Substitutions in a nanobody against a Bacteroidia GAF domain

A phenylalanine ends the target chain, just past a helix, and offers its ring at the edge of a largely nonpolar site flanked by acidic loops. The target is a GAF domain-containing protein from Bacteroidia, possibly one domain of a larger protein, and the binder is a nanobody. The structures and every statement about binding here come from computation, not experiment.

Target: MTSPDFPATFQKVSDLINLNPEDLLFRICQLLKQEVYHYDWVGFYILDQEKNELVLGPYVGKPTQHTNIAIGKGICGQVAESGRTMVVQDVTQVENYISCGLDVQSEIVVPVMKDGLFVAELDIDSHSPAPFTEEDSKFLARICEMLASHF

Starting nanobody: QVQLVESGGGLVQAGDSLRLSCAASGRTFGILTRAWFRQAPGKEREFVAAIIVPDGSTYYADSVRGRFTISKDNAKNTVNLRMNSLKSEDTAIYYCAAGYFYGVEPFDEPEEYRYWGQGTQVTVSS

Backbone model:
């Protein structure tokens, strides 16, 4: 296995966003999981302002019980509250963690911010320990920046 | 913050037709499946019809197949249910629902839908 080619993958994601198909978010999840071998679950959580909670959107990977997540709860809820990316290289070291599955070892959650307001987040689980680098964070942040106008 | 609002319910005679509408508003980006469910007094909520937004594929419960038609109006972000040849057993509160999933297999499971309307009553008198 070779290291991820983030520039090439970003170009594919950028082309997909510009095409703007009706199933864009689902296709982004598919593409990310296919192109980056340590992305084992890829999904979006979308803010429901009336209920003040995150609602599970499109995803690729094993089904999850966490279809609704309170703001401030777990890694996802903390990112929704702070509006800042959270990288967890070892989930066993985090007290405020909602277990996504037995095989999950690490997680990165990247907010989608529209006009300074949190609207959604990209959630990626990995079965690998400490797989995320600064390159992952930058790559995913660029994707979420491009998606903001679609929300 | 997706809002679903049903309209078009009412009291009709057996054999009549009725059209329900469900307007969606708010942040609907990413929604792929729209559906109708119904709940008669004392019964569990049951699936009626679904439409897959990207390709327009439609699915129906056996009890309504051939009598009901689900369709979408993308310009108005509205899903309609045309109900022909109504029977007394069609009496129920009809709910529209929206989900982020794509594909056929969970379309008849209420727990897979993230947003629900408040419902509209349909009463069919004999």
């Amino acid at each position: 296995m070779t290291s991820p080619d983030f520039p090439a993958t970003f170009q594919k994601v950028s082309d997909l966003i510009n095409l703007n198909p009706e199933d864009l978010l689902f296709r982004i999840c598919q593409l990310l999981k296919q192109e980056v071998y340590h992305y084992d679950w890829v999904g979006f959580y979308i803010l429901d302002q009336e209920k003040n909670e995150l609602v599970l959107g499109p995803y690729v990977g094993k089904p999850t019980q966490h279809t609704n997540i309170a703001i401030g709860k777990g890694i996802c809820g903390q990112v929704a509250e702070s509006g800042r990316t959270m990288v967890v290289q070892d989930v066993t070291q985090v007290e405020n963690y909602i277990s996504c599955g037995l095989d999950v070892q690490s997680e990165i959650v990247v907010p989608v911010m529209k006009d300074g307001l949190f609207v959604a987040e990209l959630d990626i689980d990995s079965h690998s320990p400490a797989p995320f680098t600064e390159e992952d964070s930058k790559f995913l942040a660029r994707i979420c920046e491009m998606l903001a106008s679609h929300f | 913050q997706v809002q679903l609002v049903e309209s078009g319910g009412g009291l009709v005679q057996a054999g009549d037709s009725l059209r329900l509408s469900c307007a969606a508003s708010g942040r609907t980006f990413g929604i792929l499946t729209r559906a109708w469910f119904r709940q008669a007094p004392g019964k569990e909520r049951e699936f009626v019809a679904a439409i897959i937004v990207p390709d327009g594929s439609t699915y129906y419960a056996d009890s309504v197949r051939g009598r009901f038609t689900i369709s979408k109006d993308n310009a108005k972000n509205t899903v309609n249910l045309r109900m022909n040849s109504l029977k007394s057993e069609d009496t129920a509160i009809y709910y529209c629902a929206a989900g982020y999933f794509y594909g056929v297999e969970p379309f008849d499971e209420p727990e897979e839908y993230r947003y629900w309307g408040q419902g509209t009553q349909v009463t069919v008198s004999s």

Both chains are numbered sequentially, without an antibody numbering scheme. Each variant is built on and compared with the parent, the best design up to that point.

1. Arg27Glu + Leu32Ser + Tyr100Trp + Arg114Lys. In CDR1, Arg27 lies against target Val119 and Phe151, and Leu32 against target Asp23. In CDR3, Tyr100 covers target Ile46, Gly57 and Pro58, while Arg114 meets target Val55 and Thr67. The result is a large predicted loss, with no reliable docking. Reversing a charge near an acidic site and enlarging a fitted ring are both plausible causes, but they cannot be separated.

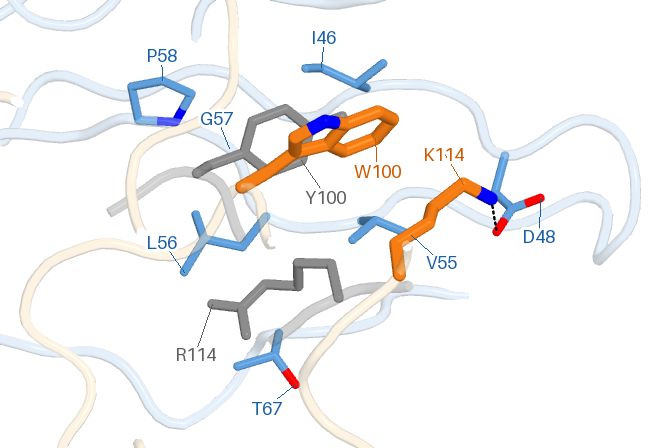
Tyr100Trp and Arg114Lys near target Ile46, Val55, Pro58 and Thr67, with old side chains gray, new ones orange and target residues blue. Only one of the repeated predictions is pictured each time, with dashes for its possible hydrogen bonds; the text counts only contacts that most of the models share.

2. Gly30Ile + Pro54Tyr. Gly30 in CDR1 only grazes target Leu25 and Pro58, and Pro54 in CDR2 brushes target Glu22. Predicted affinity decreases sharply, and the complex has no dependable orientation. Light contact need not mean spare room: a branched side chain may crowd the space glycine occupies, though the tyrosine could also be responsible.

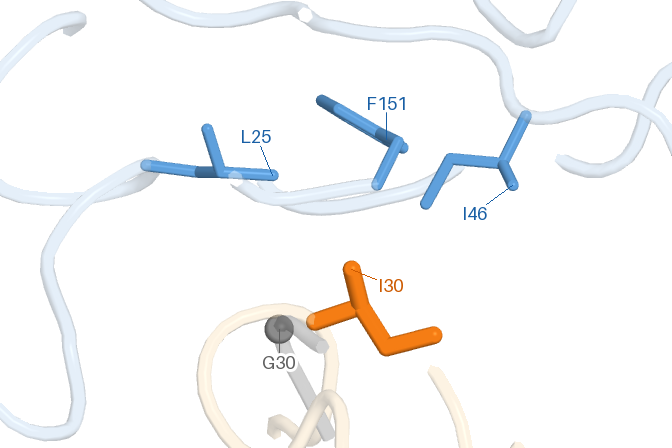
Gly30Ile with target Leu25, Ile46 and Phe151.

3. Phe29Tyr + Gly30Arg + Leu32Arg + Tyr115Lys. Phe29 in CDR1 nestles among target Leu24, Leu25, His150 and Phe151, with Gly30 near target Leu25 and Leu32 on target Asp23. Tyr115 in CDR3 skims target Asp48 and Val55. The modelled interface deteriorates badly, leaving the placement uncertain. Positive charge might seem to suit this target, but much of CDR1 faces nonpolar surface, where burying a hydroxyl or guanidinium is probably costly.

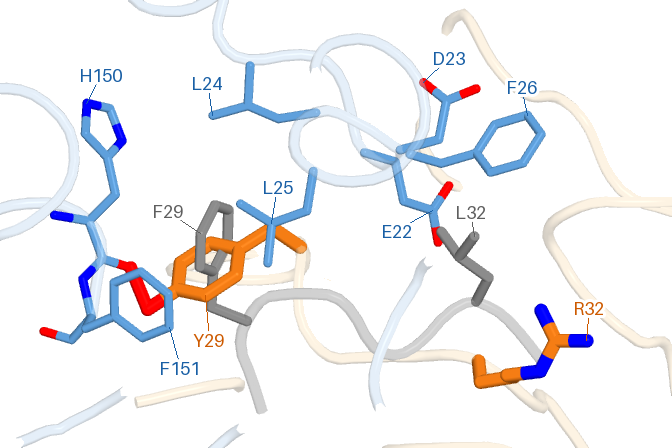
Phe29Tyr and Leu32Arg with target Asp23, Leu24, Leu25, His150 and Phe151.

4. Pro54Val + Arg114Asn. The proline sits lightly by target Glu22, and the arginine spans target Val55 and Thr67. The pair is predicted to be neutral, so the parent stays. Val54 rests on target Asp23, and Asn114 retains only target Val55. In the binder framework, Gln1 gains hydrogen bonds to target Asp48 and the backbone of target Gln49, and Lys72 forms a salt bridge with target Glu22. These may offset the lost contact, or the arginine may simply contribute little.

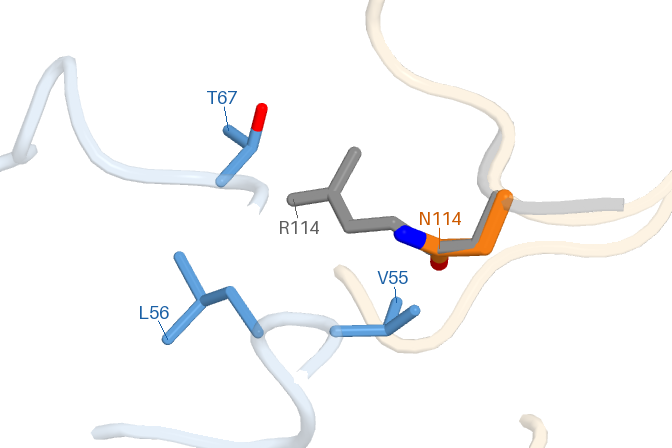
Arg114Asn with target Val55, Leu56 and Thr67.

5. Phe29Lys + Tyr100Ile. Both replace aromatic rings, the first against target Leu25 and Phe151, the second over target Ile46, Gly57 and Pro58. This variant is far inferior by the score and finds no convincing binding mode. Lysine would bring a charge into a hydrophobic patch, and isoleucine probably cannot lie across the strand as a flat ring does. Either could suffice.

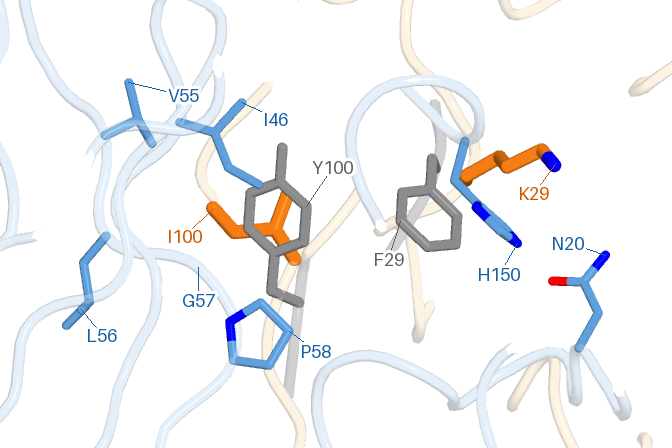
Phe29Lys and Tyr100Ile, laid onto the earlier design's pose, with target Ile46, Gly57, Pro58 and His150.

6. Val53Asn + Arg114Asp. Val53 in CDR2 makes glancing contact with target Glu22, while Arg114 leans on target Val55 and Thr67. The combination is predicted to be strongly deleterious, and no trustworthy complex emerges. Asparagine was tolerated at 114 in variant 4, so repulsion between the similarly sized aspartate and nearby target Asp48 is a reasonable suspicion. The change at 53 may matter too.

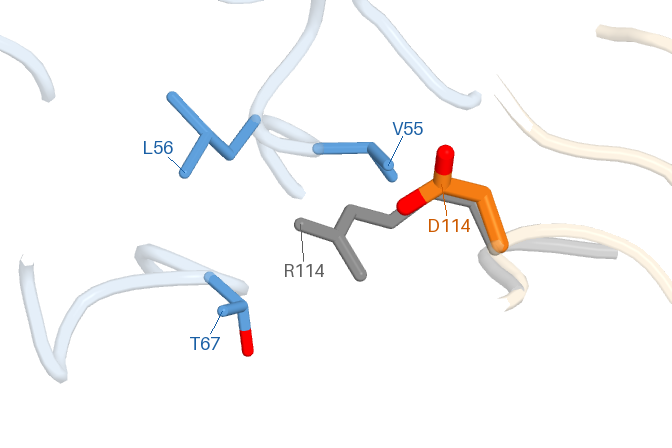
Arg114Asp, laid onto the earlier design's pose, with target Val55, Leu56 and Thr67.

7. Gly30His + Val53His. Both old residues touch the target only lightly, Gly30 at target Leu25 and Pro58, and Val53 at target Glu22. Predicted affinity decreases steeply, with the docking unresolved. Nonpolar, basic and now aromatic replacements of Gly30 have all accompanied large losses. That suggests a need for glycine's size or backbone freedom, although none was tested alone.

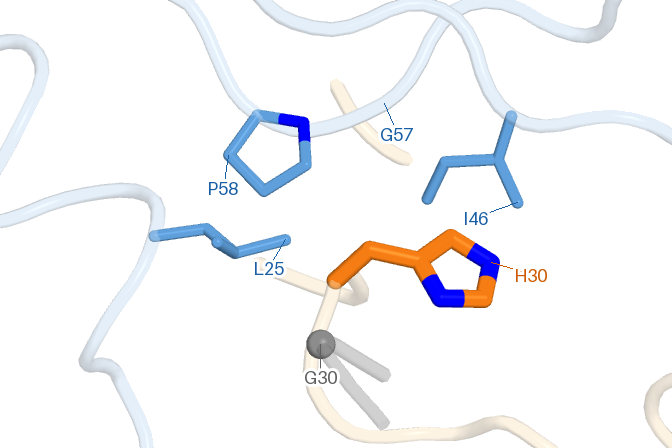
Gly30His with target Leu25, Ile46, Gly57 and Pro58.

8. Glu105Gly + Asp108Pro. Neither CDR3 residue has a persistent contact with the target. The outcome is a predicted loss, milder than the earlier ones, though the orientation is again uncertain. Contacts do not explain it. Glycine loosens a backbone and proline restricts it, so the loop's shape may have changed.

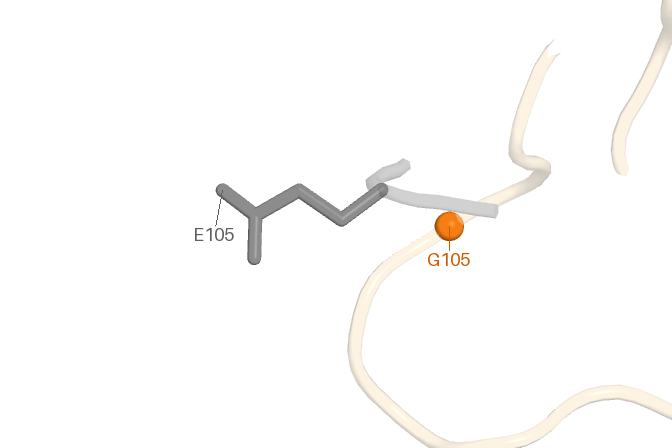
Glu105Gly, laid onto the earlier design's pose, with no target residue close enough to be drawn.

9. Arg27Val + Arg114Met. Arg27 reaches target Val119 and Phe151, and Arg114 reaches target Val55 and Thr67. The modelled interface deteriorates severely and has no well-defined geometry. Since Arg114 could be replaced in variant 4, suspicion leans toward position 27, where valine has neither arginine's reach nor its charge. Methionine is not cleared, however.

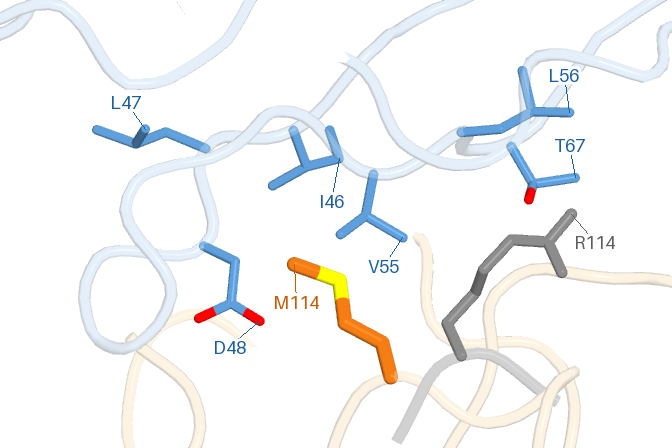
Arg114Met with target Asp48, Val55, Leu56 and Thr67.

10. Leu32Thr + Val53Ala + Tyr100Lys + Arg114Asn. Leu32 and Val53 face target Asp23 and Glu22, respectively, while Tyr100 and Arg114 lie on the strand surface around target Gly57 and Val55. A large predicted loss follows, without a credible docking. Asn114 was tolerated before, which points to the others. Trading the tyrosine ring for a flexible charged chain is a likely cost, as is trimming nonpolar bulk at 32 and 53.

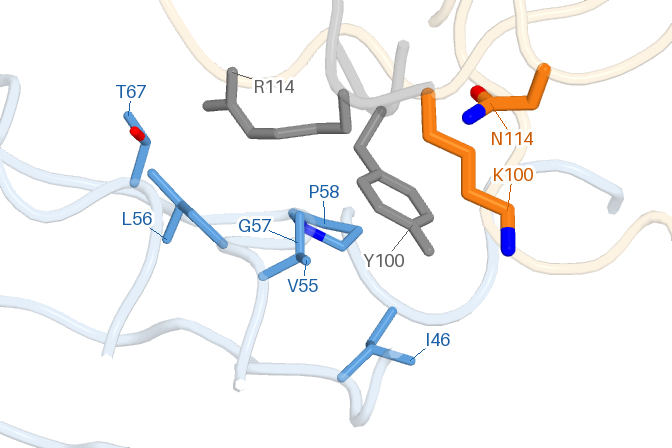
Tyr100Lys and Arg114Asn with target Ile46, Val55, Gly57, Pro58 and Thr67.

11. Glu105Ala + Arg114His. Glu105 has no lasting target contact, and Arg114 touches target Val55 and Thr67. The pair is predicted to be beneficial and becomes the parent. His114 keeps target Val55 and lies against target Asp48, hydrogen bonding to it. Binder Leu32 gains target Pro58, and the salt bridge from binder Lys72 to target Glu22 reappears. Imidazole seems well suited to a spot where a valine adjoins a carboxylate. Ala105 stays off the interface, but removing a negative charge may also help against this acidic site.

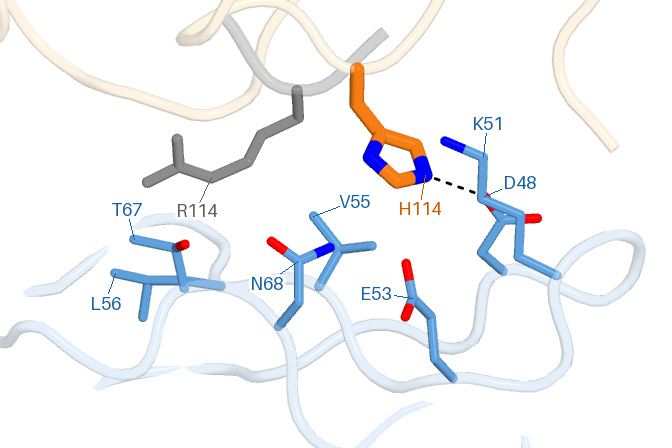
Arg114His with target Asp48, Val55 and Thr67.

12. Phe29Val + Pro54Ser. Phe29 contacts target Leu24, Leu25, His150 and Phe151, and in this parent Pro54 rests on target Asp23. Predicted affinity increases, and both substitutions are carried forward. Val29 gives up target Leu24 but keeps the rest of the patch, and Ser54 stays on target Asp23. No added contact explains the gain. The patch apparently accepts a compact hydrophobic side chain, and serine may relax CDR2.

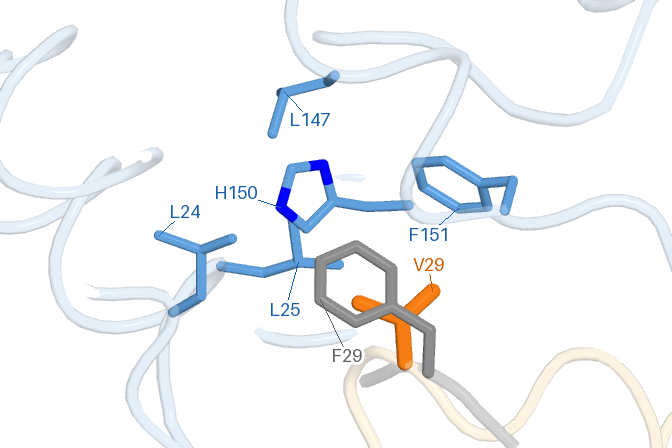
Phe29Val with target Leu24, Leu25, His150 and Phe151.

13. Val29Pro + Ser54Glu. Val29 sits against target Leu25, His150 and Phe151, and Ser54 against target Asp23. The variant is far inferior by the score, cannot be placed with confidence, and is dropped. Proline is nonpolar but may distort CDR1, while glutamate would bring a carboxylate up to target Glu22 and Asp23.

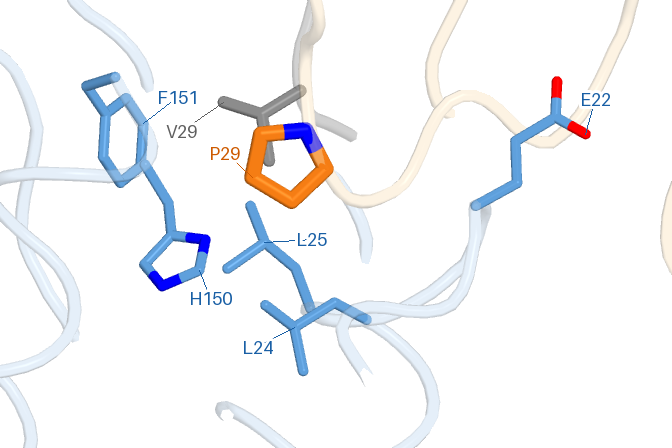
Val29Pro with target Leu25, His150 and Phe151.

14. Thr28Arg + Ile52Leu + Phe101Thr + His114Asn. Thr28 in CDR1, Ile52 in CDR2 and Phe101 in CDR3 have no consistent target contacts, while His114 rests on target Val55. The set gives a predicted gain and becomes the parent. Thr101 now meets target Leu56 and Tyr59, Arg28 and Leu52 remain off the interface, and Asn114 only grazes target Val55. Binder Gln1, Leu32 and Val53 gain packing against target Asp48, Phe26 and Glu22, respectively. Binder Gln1 loses its hydrogen bond to the target Gln49 backbone, Arg27 leaves target Val119, and Ser54 leaves target Asp23. The smaller threonine may let CDR3 settle onto the strand, but no substitution can be credited alone.

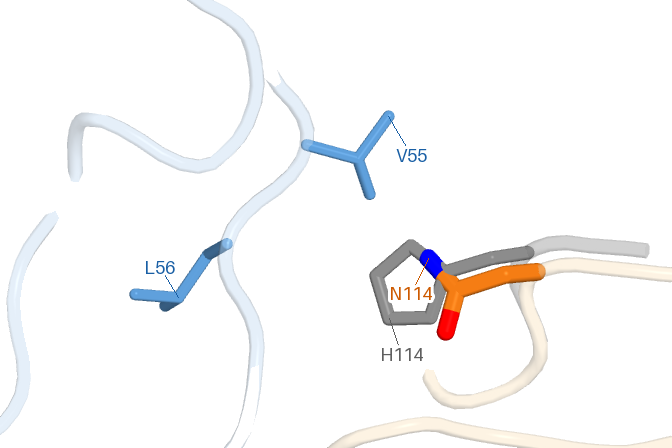
His114Asn with target Val55 and Leu56.

15. Gly103Asp + Phe107Leu. Neither CDR3 residue holds a regular contact with the target. The pair is predicted to be deleterious and is not kept. Asp103 brushes target Phe26, and Leu107 remains out of contact. Binder Val104 gains target Tyr59, but Thr101 loses target Leu56. The loop seems to shift, perhaps through lost glycine flexibility or weaker internal support from position 107.

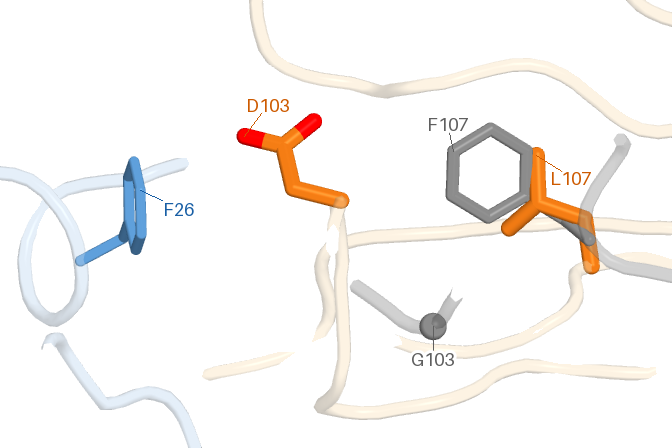
Gly103Asp and Phe107Leu, with the old binder laid onto the new pose, near target Phe26.

Variant 14 is the best overall, far superior to the start by the score and with a confidently modelled interface. It carries Thr28Arg + Phe29Val + Ile52Leu + Pro54Ser + Phe101Thr + Glu105Ala + Arg114Asn.

Final nanobody: QVQLVESGGGLVQAGDSLRLSCAASGRRVGILTRAWFRQAPGKEREFVAAILVSDGSTYYADSVRGRFTISKDNAKNTVNLRMNSLKSEDTAIYYCAAGYTYGVAPFDEPEEYNYWGQGTQVTVSS

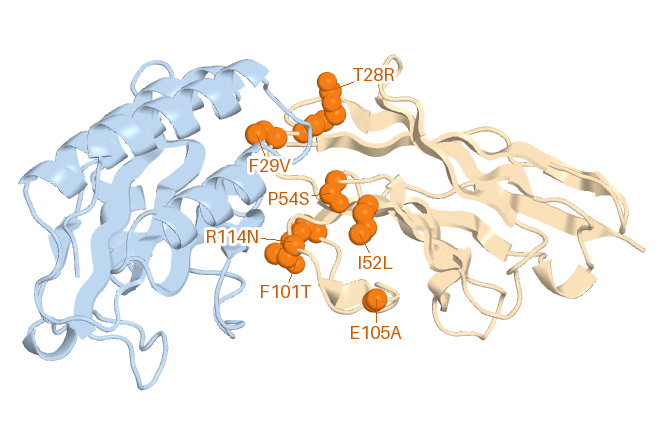
The whole final complex, with the target pale blue, the binder pale orange and side chains that differ from the start as orange spheres.

For this target, the predictions favor a close, mostly nonpolar fit by CDR1 and CDR3, though no substitution was tested singly. In CDR1, they favor a compact hydrophobe at 29 against target Leu25, His150 and Phe151, glycine at 30, and leucine at 32 against target Asp23, Phe26 and Pro58. Arg27 lies on target Phe151 and hydrogen bonds to the backbone of target Leu47. In CDR3, Tyr100 covers target Ile46, Val55, Leu56 and Gly57, a small residue at 101 reaches target Leu56 and Tyr59, and Tyr102 meets target Phe26.

At the acidic rim, the models favor binder Val53 against target Glu22 and Asp23, binder Lys72 paired with target Glu22, and binder Gln1 on target Asp48. Position 54 accepts small uncharged residues, and 114 accepts histidine or asparagine. The predictions argue against acidic residues at 27, 54 or 114, added bulk at 30, charge or proline at 29, replacing Tyr100, and disturbing the CDR3 backbone even where it makes no contact.